Target, an S-adenosylmethionine decarboxylase family protein from Haloarcula: MRESEVRVCDVFGVPPAVLRERDGLMSRLTDACEDAGLTILDEVHHDFESGGEGFTSVLLLVESHLAVHTWPEEEYVALTLDTSWQRDLTAELVDEMLAEIPHDSVTVETVTRQPKR

Starting antibody Fv: VH: EVQLVESGGGLVQPGGSLRLSCAASGFTPNNRRVHWVRQAPGKGLEWVASIILNIGTTYYADSVKGRFTISADTSKNTAYLQMNSLRAEDTAVYYCARRVKGGFFAYWGQGTLVTVSS VL: DIQMTQSPSSLSASVGDRVTITCRASQSIYNYLAWYQQKPGKAPKLLIYSASTLQSGVPSRFSGSRSGTDFTLTISSLQPEDFATYYCQQKFTVPYTFGQGTKVEIK

Computed backbone of the complex, before any changes:
Amino acid sequence: MRESEVRVCDVFGVPPAVLRERDGLMSRLTDACEDAGLTILDEVHHDFESGGEGFTSVLLLVESHLAVHTWPEEEYVALTLDTSWQRDLTAELVDEMLAEIPHDSVTVETVTRQPKR
Amino acid sequence: EVQLVESGGGLVQPGGSLRLSCAASGFTPNNRRVHWVRQAPGKGLEWVASIILNIGTTYYADSVKGRFTISADTSKNTAYLQMNSLRAEDTAVYYCARRVKGGFFAYWGQGTLVTVSS
Amino acid sequence: DIQMTQSPSSLSASVGDRVTITCRASQSIYNYLAWYQQKPGKAPKLLIYSASTLQSGVPSRFSGSRSGTDFTLTISSLQPEDFATYYCQQKFTVPYTFGQGTKVEIK
Repeated sequence: MRESEVRVCDVFGVPPAVLRERDGLMSRLTDACEDAGLTILDEVHHDFESGGEGFTSVLLLVESHLAVHTWPEEEYVALTLDTSWQRDLTAELVDEMLAEIPHDSVTVETVTRQPKR
Repeated sequence: EVQLVESGGGLVQPGGSLRLSCAASGFTPNNRRVHWVRQAPGKGLEWVASIILNIGTTYYADSVKGRFTISADTSKNTAYLQMNSLRAEDTAVYYCARRVKGGFFAYWGQGTLVTVSS
Repeated sequence: DIQMTQSPSSLSASVGDRVTITCRASQSIYNYLAWYQQKPGKAPKLLIYSASTLQSGVPSRFSGSRSGTDFTLTISSLQPEDFATYYCQQKFTVPYTFGQGTKVEIK
């Protein structure tokens, strides 16, 4: 099993309206996944009726996942992308997704998995 | 290569029904969305409906909700638009469309004409 | 529903002219906008997506820009094959509304 990376992205200064429009935002993010050659097996979505009226979406990918959590009241979205052993593709996909989200700043942290020593 | 071919258009009386088909070839399985867009004679484009093939999620314009149903048979690479309770204002050329890498609706069929009149 | 208002409704121009078409959204749609070209009897063709990104295979004389809720399609040097009707479309939220179209005629 190869080394893999998880990208943990904190995206700030995102307009609340963008973060409430789940169908529009997720359409652009899932298009980015498809364009990167990833296969989306399933999607689970939950819209929150209270607070800032954000949402959570999780995409099941063939060998990985994408999790999206929005807080419109904080102008914030959390992205977690795990594409396992496709680390170069993962970095390009993060850049493409961030291009689809208007924002002021982003923090990207990388967690490396190494299933063998 | 990539192809989209619509069929099933024709002349129908108000209140009638038609089923449109969109046969696709050359698309990868990860191209999951199919869209229907219509254009009334001499008028602009109007998005009608969309489906996500592998999970079956559907979206409709308010003008067609409750009357039109989008569906798909992935074994035949074909999407359908079932149109019921047709009205004169549904008269249009109906296109199916799919995206290609990096774009909105990058692939379009040739369109099929639906005429609703007495 | 988000209204997309195009201007002008039609224009005539000579080969070589710079042509500008405007699309205004009734609310902010950020960069979630595309431009299409449609020739008579044909399906629309995608030119620009995400407000300013040129679709593959589209000539570089086409460009798109955004200022707030105003979006512009520019043809820097009009060619005979550019006579067509041009549409904008927003994909910020359902329903994915189109502008009413701008017809460009070559003199």

The site was largely helical and acidic. VH faced Asp31, Glu34, Asp35 and a nearby strand bearing Glu43, while VL met Pro15, Val18, Glu21, Arg28 and Glu100. Binder residues are prefixed VH or VL and numbered sequentially along each chain; unprefixed residues are the target's. All structures and outcomes here are computed predictions, unverified by experiment.

## Mutant 1

Predicted binding with VH N31M/I55N and VL F92L worsened sharply. VH Asn31 had only grazed Glu34, but VH Ile55 had rested against Glu43, and VL Phe92 had covered Ala17, Val18 and Glu21. Reduced nonpolar contact may have contributed, although the mutant could not be placed reliably on the target.

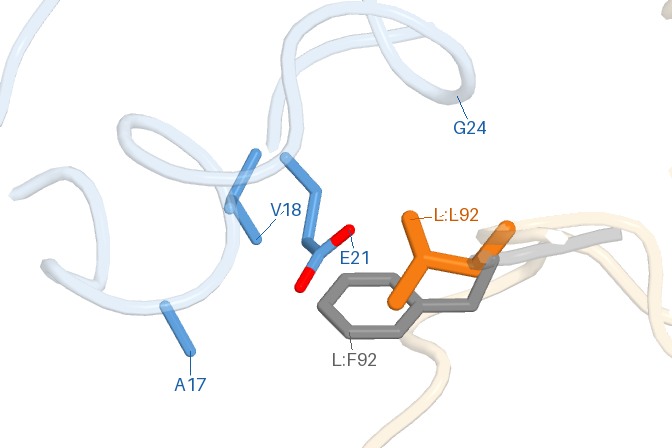
VL F92L overlaid on the earlier pose near Ala17, Val18 and Glu21, with the old side chain gray, the new one orange and target residues blue. In every panel, a dashed line is a polar contact in that particular model; only those that persist from model to model count as bonds in the text.

## Mutant 2

Applied to the starting design, VH R99K with VL K91A strongly disfavored predicted binding. VH Arg99 had formed salt bridges with Asp31, Glu34 and Asp35, and VL Lys91 had lain at the edge of Asp31. No dependable pose emerged. Losing a positive charge beside this acidic patch was a plausible cause.

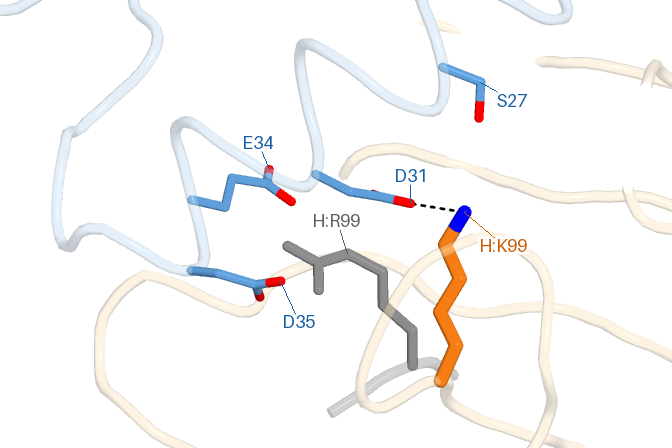
VH R99K with Asp31, Glu34 and Asp35.

## Mutant 3

The binder was changed by VH I55V and VL S50N, and predicted binding was impaired. The shorter VH Val55 only skimmed Leu41, Asp42 and Glu43, whereas isoleucine had packed against Glu43. VL Asn50 added a faint contact with Glu100, apparently too little to compensate.

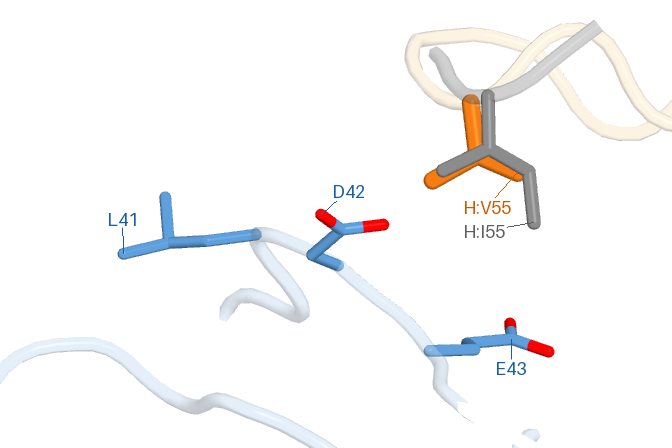
VH I55V beside Leu41, Asp42 and Glu43.

## Mutant 4

In silico, the affinity of the VH N54T/R99G and VL Y32R mutant declined steeply relative to the starting design. VH Asn54 had hydrogen-bonded to the Ile40 backbone, and VL Tyr32 had lain against Arg28. The new pose was uncertain, but glycine could not replace the salt bridges of VH Arg99, and VL Arg32 may have been repelled by Arg28.

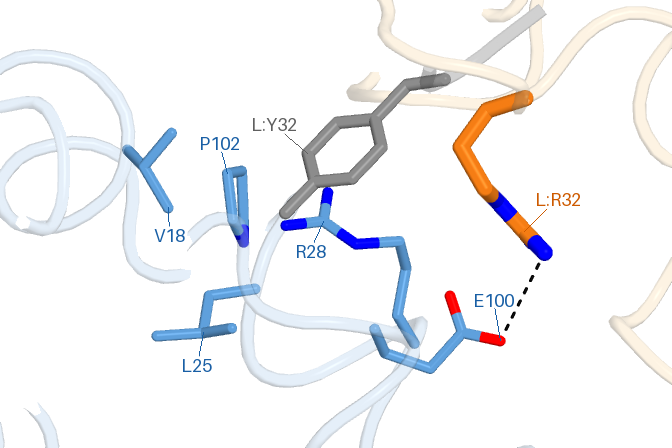
VL Y32R with Arg28, Glu100 and Pro102.

## Mutant 5

Following VH R33E and VL Y32F, predicted binding was greatly reduced, and no reliable pose was obtained. VH Arg33 had hydrogen-bonded to Thr30 and paired with Asp31, a role glutamate could not fill. Phenylalanine lacked the hydroxyl with which VL Tyr32 had probably bonded to the Glu100 backbone. The two effects could not be separated.

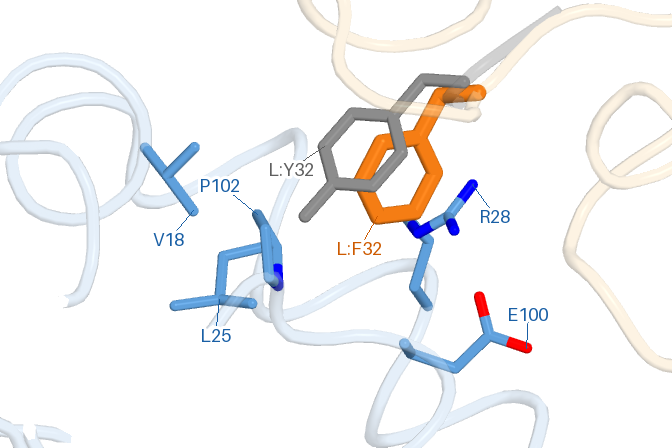
VL Y32F overlaid on the earlier pose near Arg28 and Glu100.

## Mutant 6

Predicted binding with VH R33K/I52R and VL Y32F improved. VH Ile52 had made no lasting contact, whereas VH Arg52 hydrogen-bonded to Thr30 and formed salt bridges with Asp31 and Glu34. VH Lys33 kept the pairing with Asp31, and VL Phe32 packed against Arg28, Glu100 and Pro102. VH Arg32 lost its salt bridges, but VH Ile55 and VH Thr57 gained contacts along the strand.

The added charge at the acidic helix was the likeliest benefit, though it was not tested alone. All three mutations were carried forward.

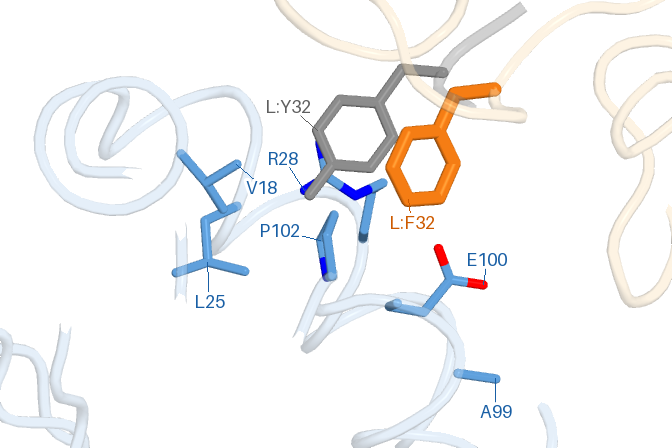
VL Y32F among Arg28, Glu100 and Pro102.

## Mutant 7

Applied to the best design so far, VH P29V/R99K favored predicted binding, and both mutations were kept. VH position 29 made no steady contact before or after. VH Lys99 still packed against Asp31 but, of the arginine's salt bridges, retained only that to Asp35. VH Asn30 gained a hydrogen bond to the Asp35 backbone, perhaps because removing proline let CDR-H1 adjust. Lysine at VH 99 was thus acceptable here, unlike in mutant 2, which lacked VH Arg52 and VL Lys91.

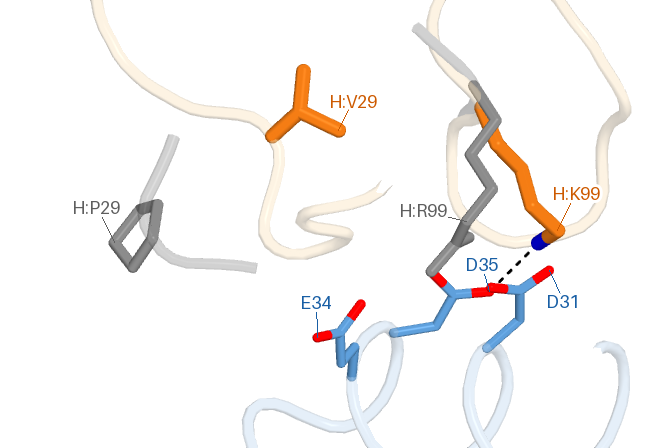
VH P29V/R99K with Asp31, Glu34 and Asp35.

## Mutant 8

The binder was changed by VH N54G/Y59I, and the predicted result was severe impairment. VH Gly54 lost the hydrogen bond to the Ile40 backbone, and VH Ile59 no longer reached Asp23. CDR-H1 also lost hydrogen bonds to Asp31, Glu34 and Asp35, suggesting that these CDR-H2 contacts had helped seat the neighboring loop.

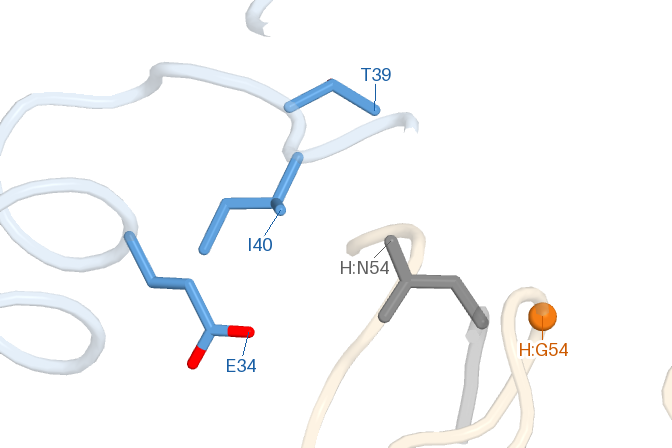
VH N54G near Glu34, Thr39 and Ile40.

## Mutant 9

In silico, the affinity of the VH V100I and VL T93P mutant fell below that of the best design so far. VH position 100 remained marginal to Asp35. VL Pro93 touched Glu21 but could not donate the hydrogen bond that threonine had, and the bond from VH Asn30 to Asp35 also disappeared. These polar losses probably accounted for the decline.

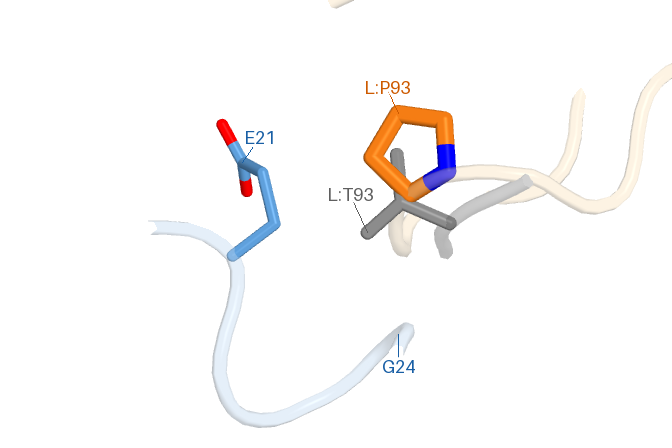
VL T93P beside Glu21 and Gly24.

## Mutant 10

Following VH N54R and VL Y96F, predicted binding was much reduced. VH Arg54 lay against Thr39 instead of bonding to the Ile40 backbone, and VL Phe96 lost the tyrosine's hydrogen bond to Ser27. VH Arg52 gained a salt bridge with Glu43, but the same CDR-H1 bonds broke as in mutant 8. Extra positive charge seemed a poor substitute for well-placed hydrogen bonds.

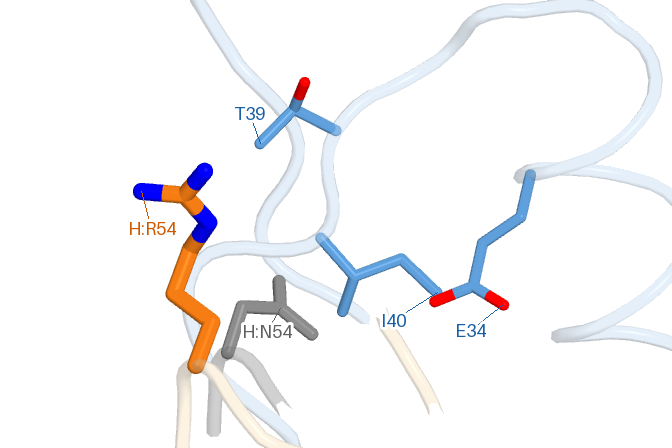
VH N54R near Glu34, Thr39 and Ile40.

## Mutant 11

Predicted binding with VH N30G and VL F92Y/Y96R worsened markedly. VH Gly30 gave up the bond to the Asp35 backbone, while VL Tyr92 preserved the phenylalanine's contacts with Val18 and Arg28. VL Arg96 kept the bond to Ser27 and paired with Asp31, but VH Asn31 and VH Arg52 both lost their bonds to that aspartate. The new arginine may have displaced better partners.

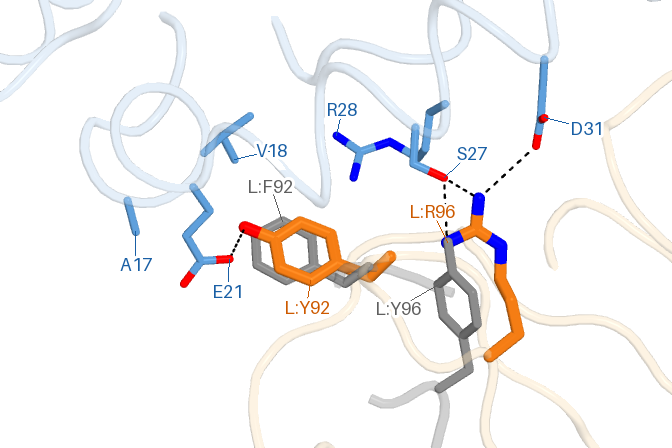
VL F92Y/Y96R with Val18, Ser27, Arg28 and Asp31.

## Mutant 12

Applied to the best design so far, VH N30K/R52K heavily disfavored predicted binding and left the pose unresolved. VH Asn30 had bonded to the Asp35 backbone, and VH Arg52 had engaged Thr30, Asp31, Glu34 and Ile40. Lysine kept the charge at VH 52 but probably could not span these residues as the broad guanidinium group had.

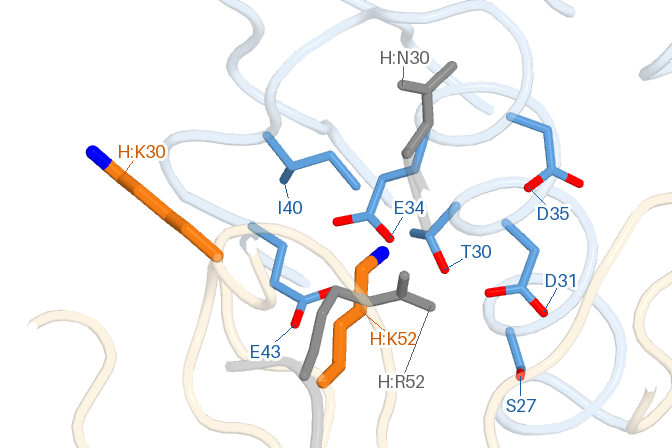
VH N30K/R52K overlaid on the earlier pose near Thr30, Asp31, Glu34 and Asp35.

## Mutant 13

The binder was changed by VH R52I/G102N, and a large impairment of binding was predicted. VH Ile52 merely packed against Ser27, forfeiting the salt bridges to Asp31 and Glu34. The backbone of VH Asn102 bonded to Asp35, which glycine had only brushed, but the binder shifted and CDR-H1 lost hydrogen bonds to the helix. Together with mutant 12, this pointed to VH Arg52 as an anchor.

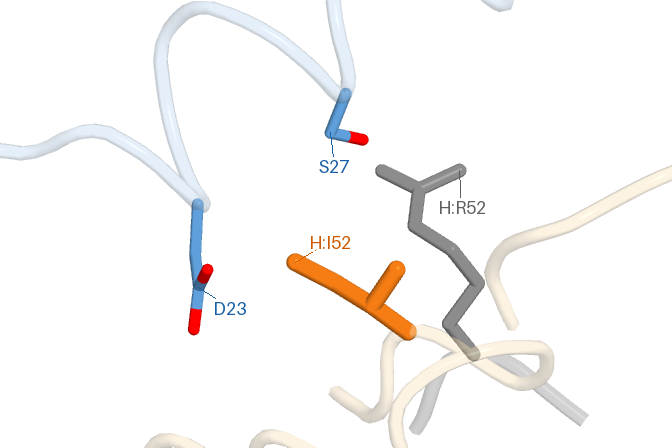
VH R52I near Asp23 and Ser27, with the old binder overlaid on the new pose.

## Mutant 14

In silico, the affinity of the VH K33E and VL P95S mutant improved over the best design so far, and both mutations were kept. VH Glu33 lost the lysine's bonds to Ser27 and Asp31 and placed a like charge near Asp31. VL position 95 stayed out of contact. These local changes did not explain the gain.

Elsewhere, VH Lys99 switched its salt bridge from Asp35 to Asp31, and VL Lys91 paired with Glu100. VH Arg52, absent from mutant 5, may have made the glutamate tolerable by supplying positive charge nearby.

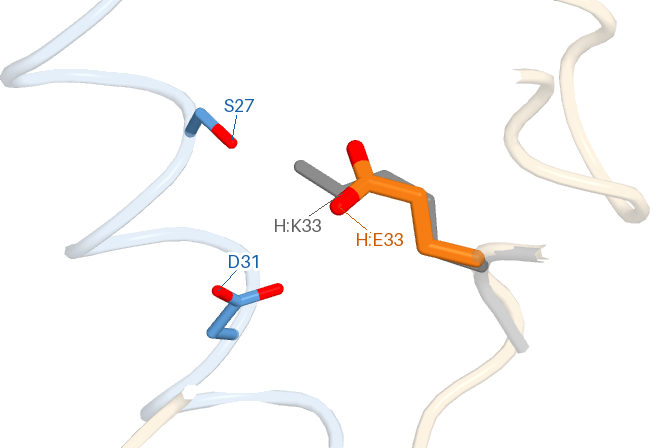
VH K33E beside Ser27 and Asp31.

## Mutant 15

Following VH N30L/R32S, predicted binding was essentially unaltered, and the mutant was not adopted. VH Leu30 lost the bond to the Asp35 backbone. VH Ser32 kept the main-chain bond to Glu34 and replaced the arginine's packing with a further hydrogen bond. Either the changes offset each other or neither side chain mattered greatly.

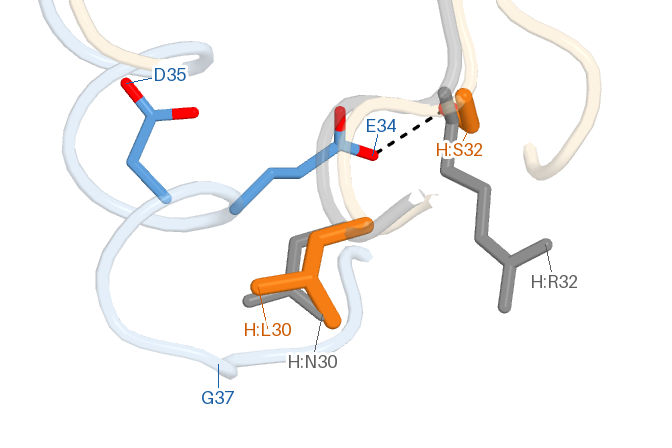
VH N30L/R32S with Glu34, Asp35 and Gly37.

## Mutant 16

Predicted binding with VH R32N/E33K held about level, and neither mutation was kept. VH Asn32 hydrogen-bonded to Glu34 in place of the arginine's contacts, and VH Lys33 regained its bonds to Ser27 and Asp31. However, VH Lys99 returned to Asp35 and VH Asn31 released Asp31. The partners of Asp31 appeared to trade places without net benefit.

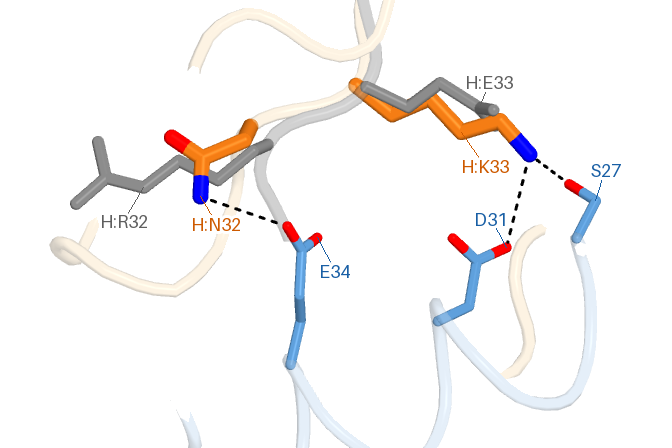
VH R32N/E33K with Ser27, Asp31 and Glu34.

## Final design and target preferences

Mutant 14 was best overall, with a confidently modelled interface and far better predicted binding than the starting design. It carried VH P29V/R33E/I52R/R99K and VL Y32F/P95S.

Final sequence: VH: EVQLVESGGGLVQPGGSLRLSCAASGFTVNNREVHWVRQAPGKGLEWVASIRLNIGTTYYADSVKGRFTISADTSKNTAYLQMNSLRAEDTAVYYCARKVKGGFFAYWGQGTLVTVSS VL: DIQMTQSPSSLSASVGDRVTITCRASQSIYNFLAWYQQKPGKAPKLLIYSASTLQSGVPSRFSGSRSGTDFTLTISSLQPEDFATYYCQQKFTVSYTFGQGTKVEIK

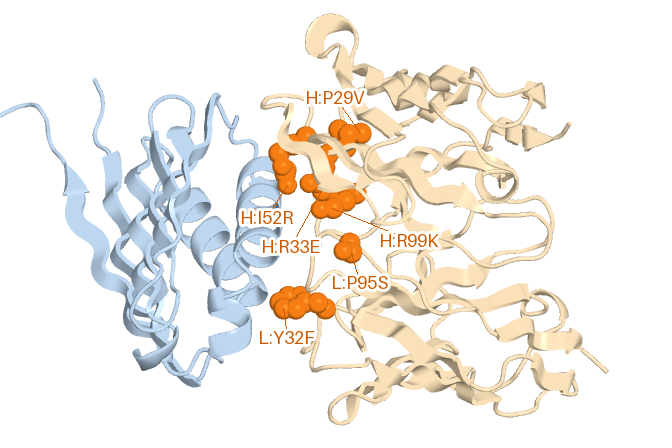
The final complex, with the target pale blue, the binder pale orange and side chains that differ from the start as orange spheres.

Because mutations were always combined, preferences at single positions remain inferences. The predictions favored arginine at VH 52 spanning Asp31 and Glu34, supported by lysine at VH 99 and by VL Lys91 pairing with Glu100. Around these charges, they favored isoleucine at VH 55 against the strand, tyrosine at VH 59 by Asp23, and aromatic rings at VL 30, 32 and 92 over Val18, Arg28 and Pro102. VH 32 tolerated smaller polar residues, and VH 33 took either charge once VH Arg52 was present.

The predictions disfavored replacing VH Arg52, even with lysine, and crowding Asp31 with another arginine from VL 96. They also argued against giving up the polar side chains of VH Asn54, VL Thr93 and VL Tyr96, although these were not steady contacts in the final model. On this acidic surface, the placement of positive charge appeared to matter more than its amount.